Two Helices on a Mixed-Charge Surface

How does a small protein hold on to a surface where acidic side chains, arginines and greasy patches sit side by side? A greasy side chain buries well against its own kind but leaves a nearby charge unanswered. A charged one can pair with its opposite, yet it pays for losing water. Each position on the binder has to settle that trade for its own small piece of the surface.

The target is a DUF402 domain-containing protein from Actinomycetes, and the sequence shown may be only one domain of it. The binder is a 68-residue minibinder that meets the target with two helices. Everything below, structures and outcomes alike, is computed from modelled interfaces and not measured by experiment.

Target sequence: MSEQVNVLARVVRWRRTGARTFAFAARVDGTWWVLRLNDFPHHPLYTLFVDRHVVGDVEDVSSRAPAWDLDAAERPSLTDEQRDEVLALTRGLEPYGSEVGRPCEGDWCSCAGDRM

Starting binder sequence: SKEEKKEILRELRSILLELKKVWERLEKIASILRKMGENEEAKEVEEIRKELRSIIKRIIEIILKLSN

Backbone model:
């Protein structure tokens, strides 16, 4: 059973972290769910982490995870303490691919190859 | 209104997905052109892809601001 299918159906109350890369987080079942905003279109728009574990990439959130309601017009921010917890958990995971030991560096991703 | 903003965000995200498809098709075309030896045209297609990436990033900025 795909873990991604189970998480996509879950109602999640996402909060803003104030960070650009790990932009949304939620406390779910005693863990932190965090969305990393990737360098789209080179990479899928978001990657879901549960604590430090990668779950999967999510590109079409509105269609694939409507229960997440990421299109909500207003959403609360994390407290300063919660933001610090989330940022500590996600340290070093900012580049796409870091979760599998192959981080992309800079704006021009080397993992996309030479498109020339 | 909240409902109007929500629908705008939904549309912008849908637009991002369509733009990525165009971006990928242009990548394939540039690759084919290079294999054919049409290097000047392949370069022009890659420049268009760079402009498209910039447009995509601007749309993402709008989405982020509206999601605030």
């Amino acid at each position: 059973m795909s873990e991604q299918v189970n998480v996509l159906a879950r109602v999640v109350r996402w909060r803003r972290t104030g960070a650009r890369t790990f932009a949304f987080a939620a406390r779910v079942d005693g863990t932190w769910w965090v969305l990393r905003l990737n360098d789209f279109p080179h990479h899928p728009l978001y990657t879901l982490f549960v604590d430090r574990h990668v779950v999967g990439d999510v590109e079409d959130v509105s269609s694939r995870a409507p229960a997440w309601d990421l299109d909500a017009a207003e959403r609360p921010s994390l407290t300063d303490e919660q933001r610090d917890e989330v940022l500590a958990l996600t340290r070093g995971l900012e580049p796409y691919g870091s979760e599998v030991g192959r981080p992309c560096e800079g704006d021009w991703c080397s993992c996309a190859g030479d498109r020339m | 209104s909240k409902e109007e903003k929500k629908e705008i965000l939904r549309e912008l995200r849908s637009i991002l997905l369509e733009l990525k498809k165009v971006w990928e098709r242009l990548e394939k075309i540039a690759s084919i052109l290079r294999k054919m030896g049409e290097n000047e045209e392949a370069k022009e297609v890659e420049e268009i892809r760079k402009e498209l990436r910039s447009i995509i990033k601007r749309i993402i900025e709008i989405i982020l601001k509206l999601s605030n």

This starting binder is the first reference. Each mutant is compared with the reference of the moment and replaces it only if it is predicted to be better. Try to answer each question before reading on.

Would a K20V mutant, changed in the binder's helix 1, be expected to keep, gain or lose binding to the target? It is likely to lose a great deal. In the reference, K20 lies against the target's F40 and P41 and forms a salt bridge with E59. The mutant's modelled placement is too uncertain to read contacts from, but valine is short and uncharged, so it cannot replace that salt bridge, which may be the reason. The reference stays.

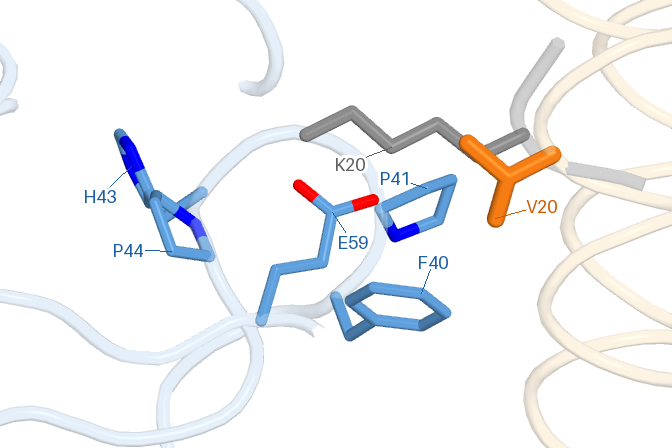
Close-up of K20V, with the old side chain in gray, the new one in orange and target residues F40, P41, H43, P44 and E59 in blue. In every panel, a dashed line is a polar contact in that particular model; the discussion ignores those that don't recur across predictions.

Should the pair L9A (helix 1) and E46Y (helix 2) be avoided? Yes, predicted binding drops. A9 still touches the target's D71, as L9 does, though a smaller side chain probably offers less surface. Y46 loses E46's contact with M116. Elsewhere, binder R10 gains a salt bridge with D69 while K5 loses A73. The two swaps came together, so neither can be blamed alone, and the reference stays.

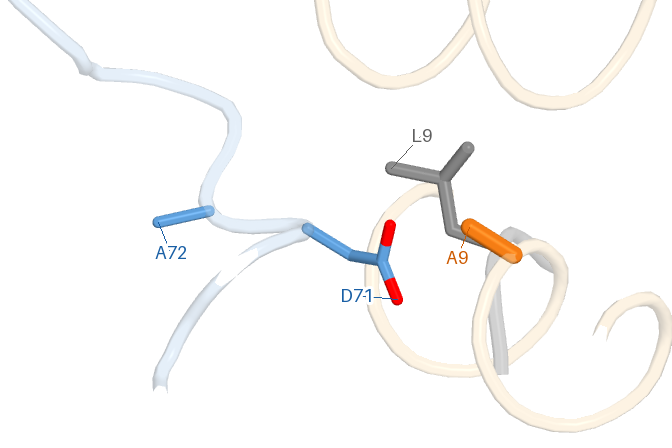
Close-up of L9A, with target residues D71 and A72.

Is binding impaired by K2A together with K20R, both in helix 1? Yes, the model expects it to be weaker. R20 keeps all of K20's contacts, including the E59 salt bridge, and its side chain adds an H-bond to the backbone of P41. A2, however, has no charge to replace K2's salt bridge with the target's E74, and little contact remains there. That loss may outweigh the gain, although the pair cannot be separated. The reference is unchanged.

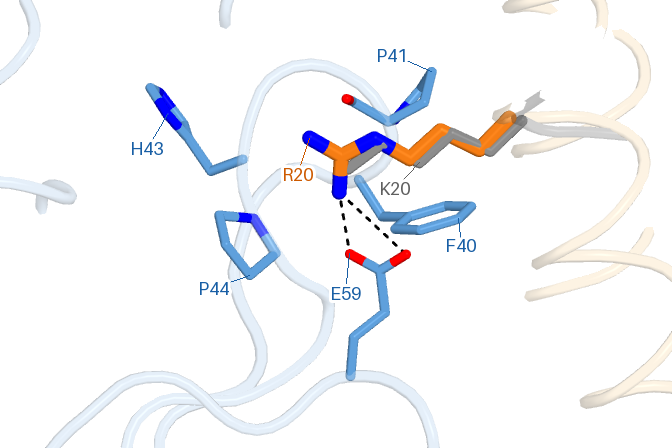
Close-up of K20R, with target residues F40, P41, H43, P44 and E59.

Suppose someone claims that the E27R mutant, changed in helix 1, is a better binder than the reference. Agree or disagree? Disagree; it is predicted to be about equal. Neither E27 nor R27 holds a lasting contact with the target, so even a reversal of charge has little to act on. The reference stays.

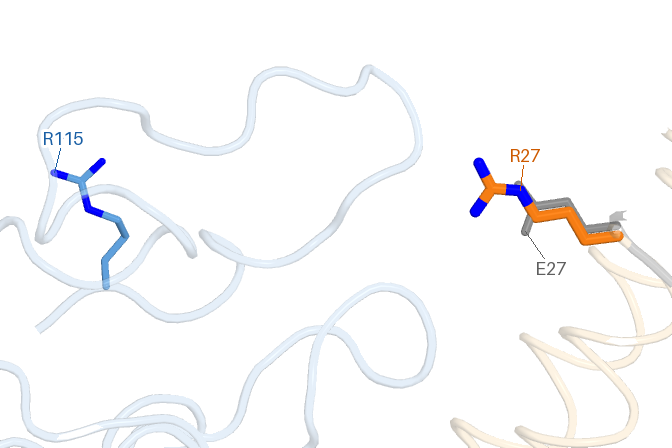
Close-up of E27R, with target residue R115.

Would K6R (helix 1) plus K57Q (helix 2) be expected to keep, gain or lose binding? The pair is likely to gain. R6 keeps the salt bridge with the target's D69 and the contact with D71. K57 has only a slight contact with D39, while Q57 forms H-bonds to R20 and to the backbone of F40. Binder R13 also comes to rest against L70. Swapping a positive side chain for a neutral one near R20 may ease repulsion, but the credit belongs to the pair. Both swaps are carried forward in a new reference.

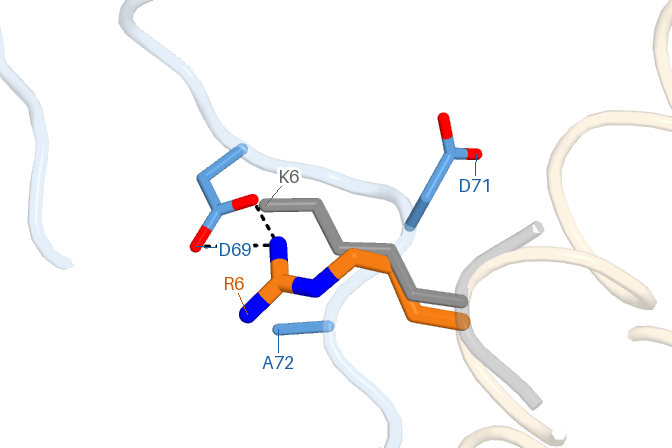
Close-up of K6R, with target residues D69, D71 and A72.

Should R10H (helix 1) and R53Q (helix 2) be avoided? Not necessarily; the prediction is neutral. H10 forms H-bonds to the target's S62 and D71, where R10 made only slight contact. Q53 gives up R53's salt bridge with D39, but H-bonds to H42 and touches P41. The new polar contacts may roughly offset the lost charge pair. Neither swap is kept.

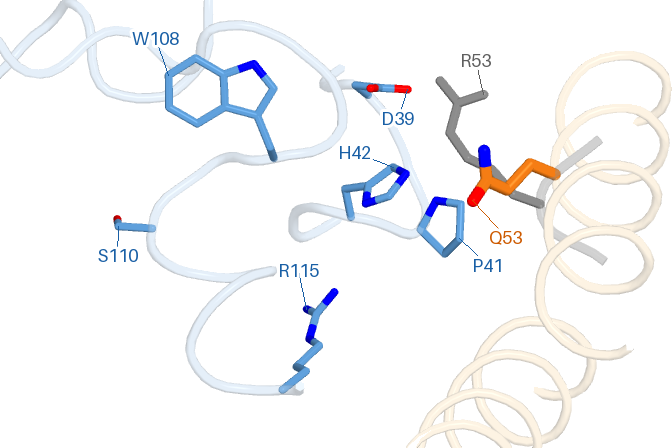
Close-up of R53Q, with target residues D39, P41, H42, W108, S110 and R115.

Is binding impaired by K2Y and R13I, both in helix 1? Yes, it is predicted to be impaired. Y2 trades K2's salt bridge with E74 for contact with A73. I13 loses R13's salt bridge with D71 and its H-bond to the backbone of L70, although binder R6 picks up a salt bridge with D71. Both swaps remove a positive charge facing acidic residues, a plausible shared cause. The reference stays.

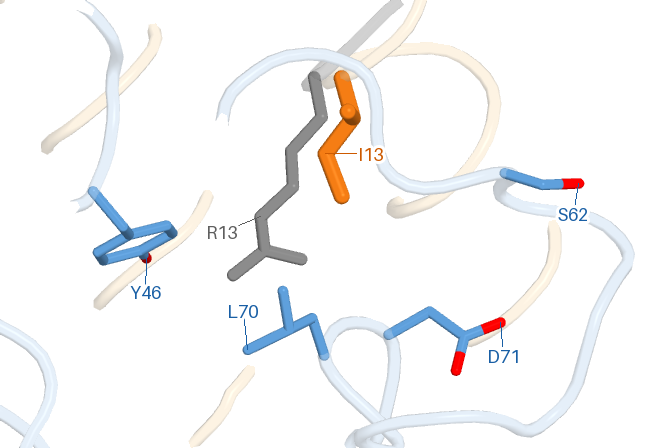
Close-up of R13I, with target residues Y46, S62, L70 and D71.

A claim: K20Y (helix 1) with I56V (helix 2) makes a better binder than the reference. Agree or disagree? Disagree; it is predicted to be much worse. Y20 still meets the target's F40 and P41 but loses E59 and its salt bridge. V56 keeps I56's contacts with F40 and P41. Nearby, binder L16 loses F40 and L17 loses E59. The missing charge at 20 is a likely contributor, though the swaps are not separated. The reference stays.

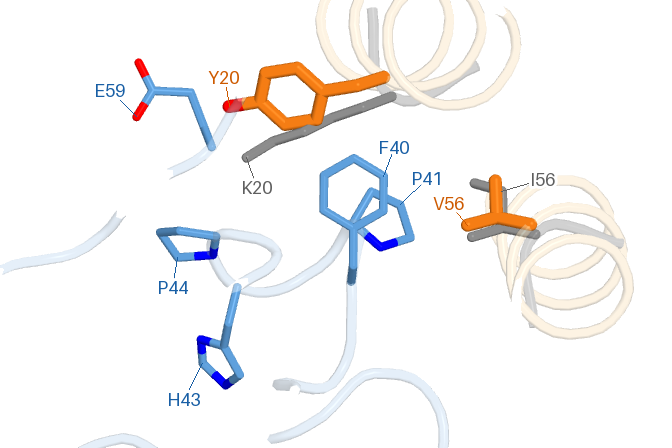
Close-up of K20Y and I56V, with target residues F40, P41, H43, P44 and E59.

Is N68D, at the binder's C-terminal end, expected to keep, gain or lose binding? It is likely to gain. N68 touches the target's R16 and H-bonds to it; D68 forms a salt bridge with it instead. Opposite charges probably suit this spot better than a neutral amide, even though binder K2 loses its salt bridge with E74. This swap is made alone, so the predicted gain is its own. D68 joins the reference.

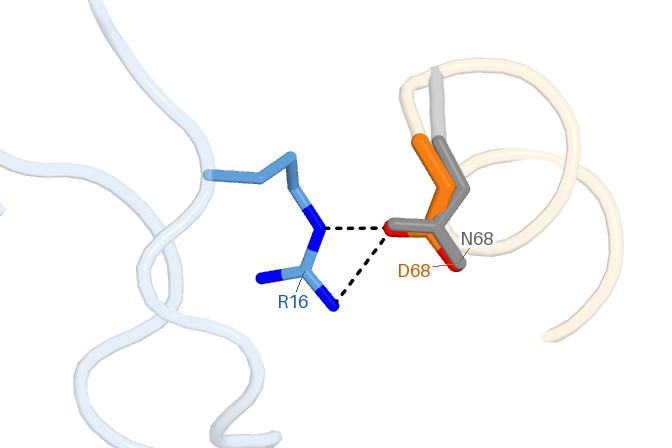
Close-up of N68D, with target residue R16.

Should K20T, in helix 1, be avoided? Yes, predicted binding falls sharply. T20 still reaches the target's F40 and P41, but it is short and uncharged, and E59 loses its partner. Binder L16 also loses F40. K2 regains a salt bridge with E74 and L64 meets R20, which evidently does not compensate in the model. The reference stays.

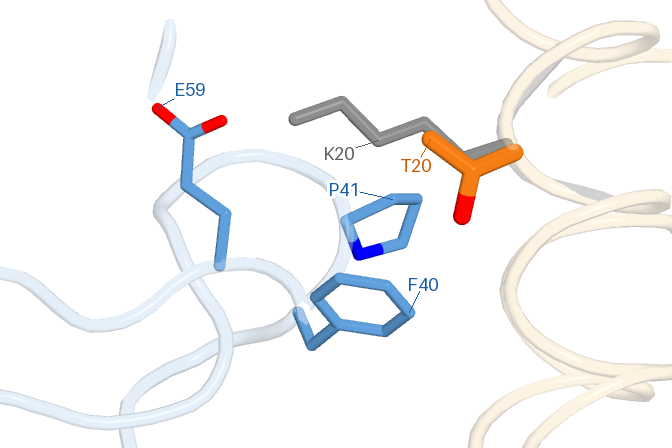
Close-up of K20T, with target residues F40, P41 and E59.

Is binding impaired by K50M, in helix 2? No, it is predicted to be preserved. K50 has no lasting contact with the target, while M50 lies against W108. The contacts do not explain why this extra touch brings no predicted benefit. The swap is not kept.

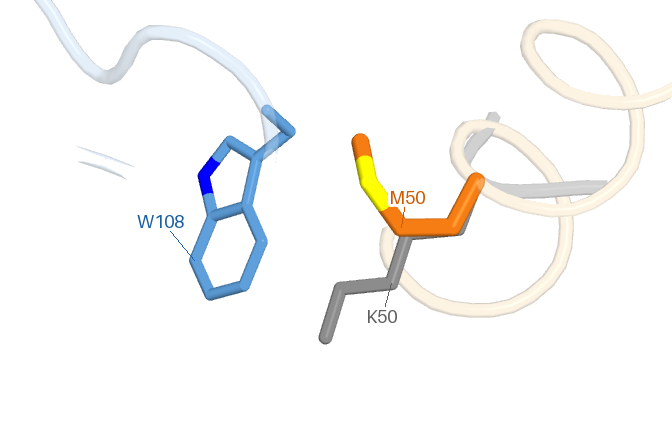
Close-up of K50M, with target residue W108.

Another claim: K2H (helix 1) with I60Y (helix 2) makes a better binder than the reference. Agree or disagree? Disagree; it is predicted to be far worse. I60 sits against the target's L37 and F40. Y60 leaves both, touching L45 and H-bonding to the backbone of N38. H2 moves from E74 to A73, and binder R10 loses its salt bridge with D71. A bulkier, more polar ring may fit poorly in a greasy spot, but the pair leaves that open. The reference stays.

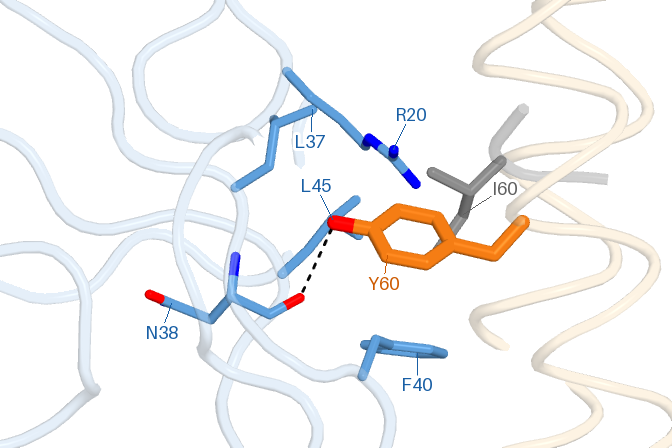
Close-up of I60Y, with target residues R20, L37, N38, F40 and L45.

Would R53K and S67W, both in helix 2, be expected to keep, gain or lose binding? The pair is likely to gain. K53 keeps the salt bridge with the target's D39 and adds an H-bond to H42. S67 touches R16 and F24; W67 touches both and also L70, D71, A72 and A73. The large aromatic surface probably helps, though the pair shares the credit. Both swaps enter the reference.

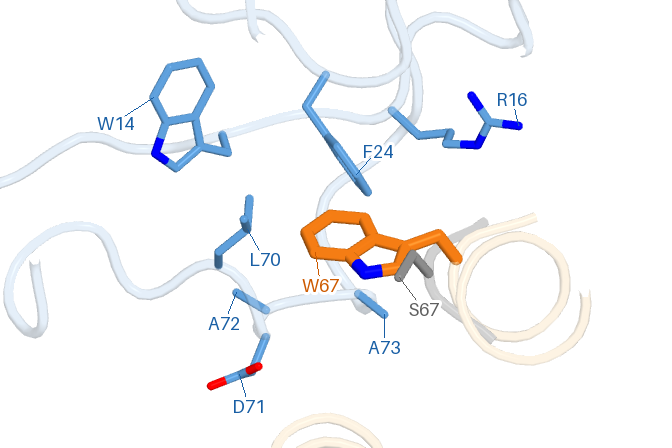
Close-up of S67W, with target residues W14, R16, F24, L70, D71, A72 and A73.

Should R13W (helix 1) and K53Q (helix 2) be avoided? Yes, a large drop is predicted. W13 keeps the H-bond to the backbone of L70 but loses R13's salt bridge with D71 and H-bond to S62. Q53 keeps its H-bond to H42 but loses the salt bridge with D39. Two charge pairs vanish together, which may explain the size of the fall. The reference stays.

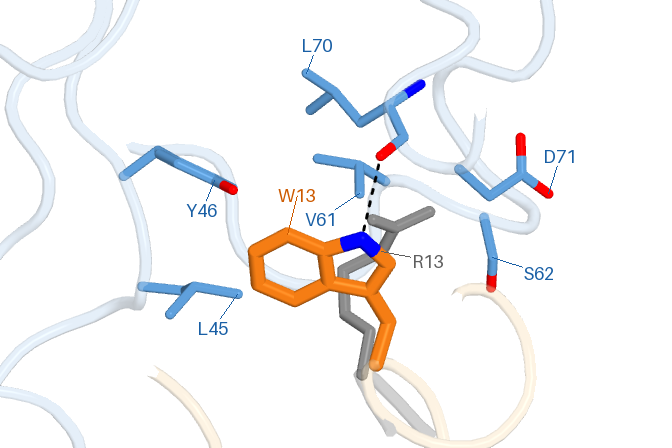
Close-up of R13W, with target residues L45, Y46, V61, S62, L70 and D71.

Is binding impaired by K2L and L9F, both in helix 1? Yes, it is predicted to be weaker. L2 still touches the target's E74, and F9 keeps D71 while adding A73. Binder L16 loses L45. These changes are small and do not clearly explain the result. The reference stays.

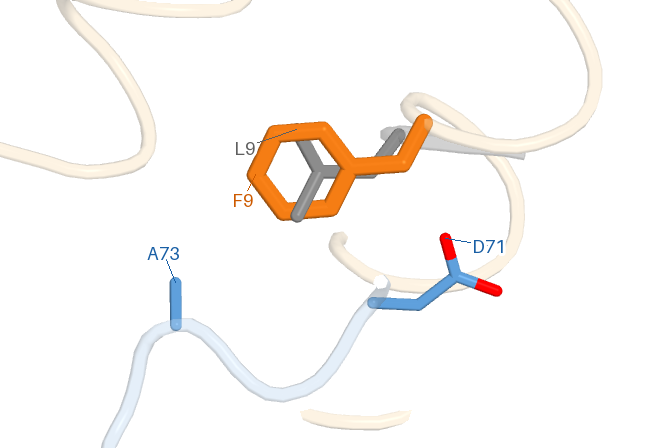
Close-up of L9F, with target residues D71 and A73.

One more claim: R6A with K20L, both in helix 1, makes a better binder than the reference. Agree or disagree? Disagree; it is predicted to be far worse. A6 loses R6's salt bridges with the target's D69 and E74. L20 still touches F40 and E59 but loses the E59 salt bridge and the H-bond to the backbone of P41. Neither new side chain can pair with an acid, a likely reason for the drop. The reference stays.

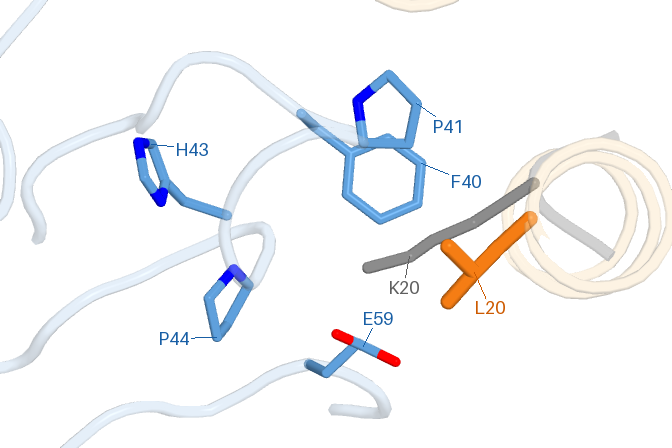
Close-up of K20L, with target residues F40, P41, H43, P44 and E59.

The best design is therefore the starting binder with K6R, R53K, K57Q, S67W and N68D, and it is predicted to be far better than the start.

Final binder sequence: SKEEKREILRELRSILLELKKVWERLEKIASILRKMGENEEAKEVEEIRKELKSIIQRIIEIILKLWD

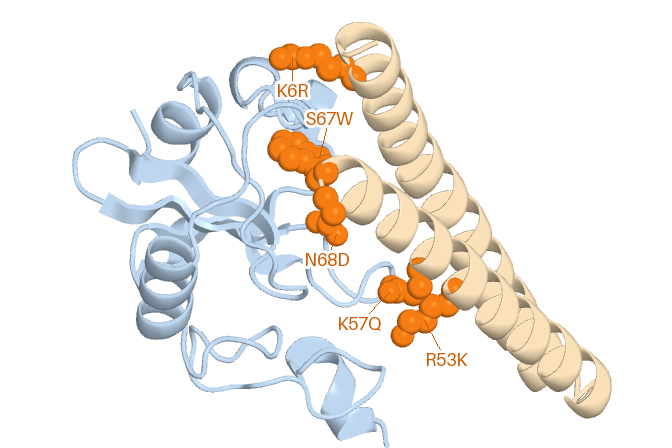
The whole final complex, with the target in pale blue, the binder in pale orange and the side chains that differ from the start as orange spheres.

What does this target want from a binder? The predictions favor positive side chains on helix 1 facing its acids. Position 20 is the clearest case: lysine meets E59 while lying along F40 and P41. Valine and threonine, each tried alone, are predicted to be far worse, and tyrosine and leucine fare as badly in pairs. Arginine there remains unresolved, since it was tried only beside K2A. Arginine also looks well suited to position 13, near D71, and position 6, near D69 and E74, though the evidence comes from paired swaps.

At the far end of helix 2, the predictions favor a negative charge at 68 to meet R16, and this swap was tested alone. A broad aromatic at 67 and glutamine at 57 also look favorable, but each arrived with a partner. Position 53 is less certain: lysine pairs with D39, yet glutamine looks neutral in one pair and accompanies a large loss in another.

Keep greasy side chains at 16, 56, 60 and 64, where the target offers F40, L37 and L45. Leucine at 9 is also worth keeping, since both pairs that replace it look worse. At position 2, none of the four replacements comes with a gain, though each was paired. Positions 27 and 50 appear tolerant. Above all, the predictions favor keeping any charge that faces an opposite one, and they warn against assuming that an extra contact brings a predicted gain in binding.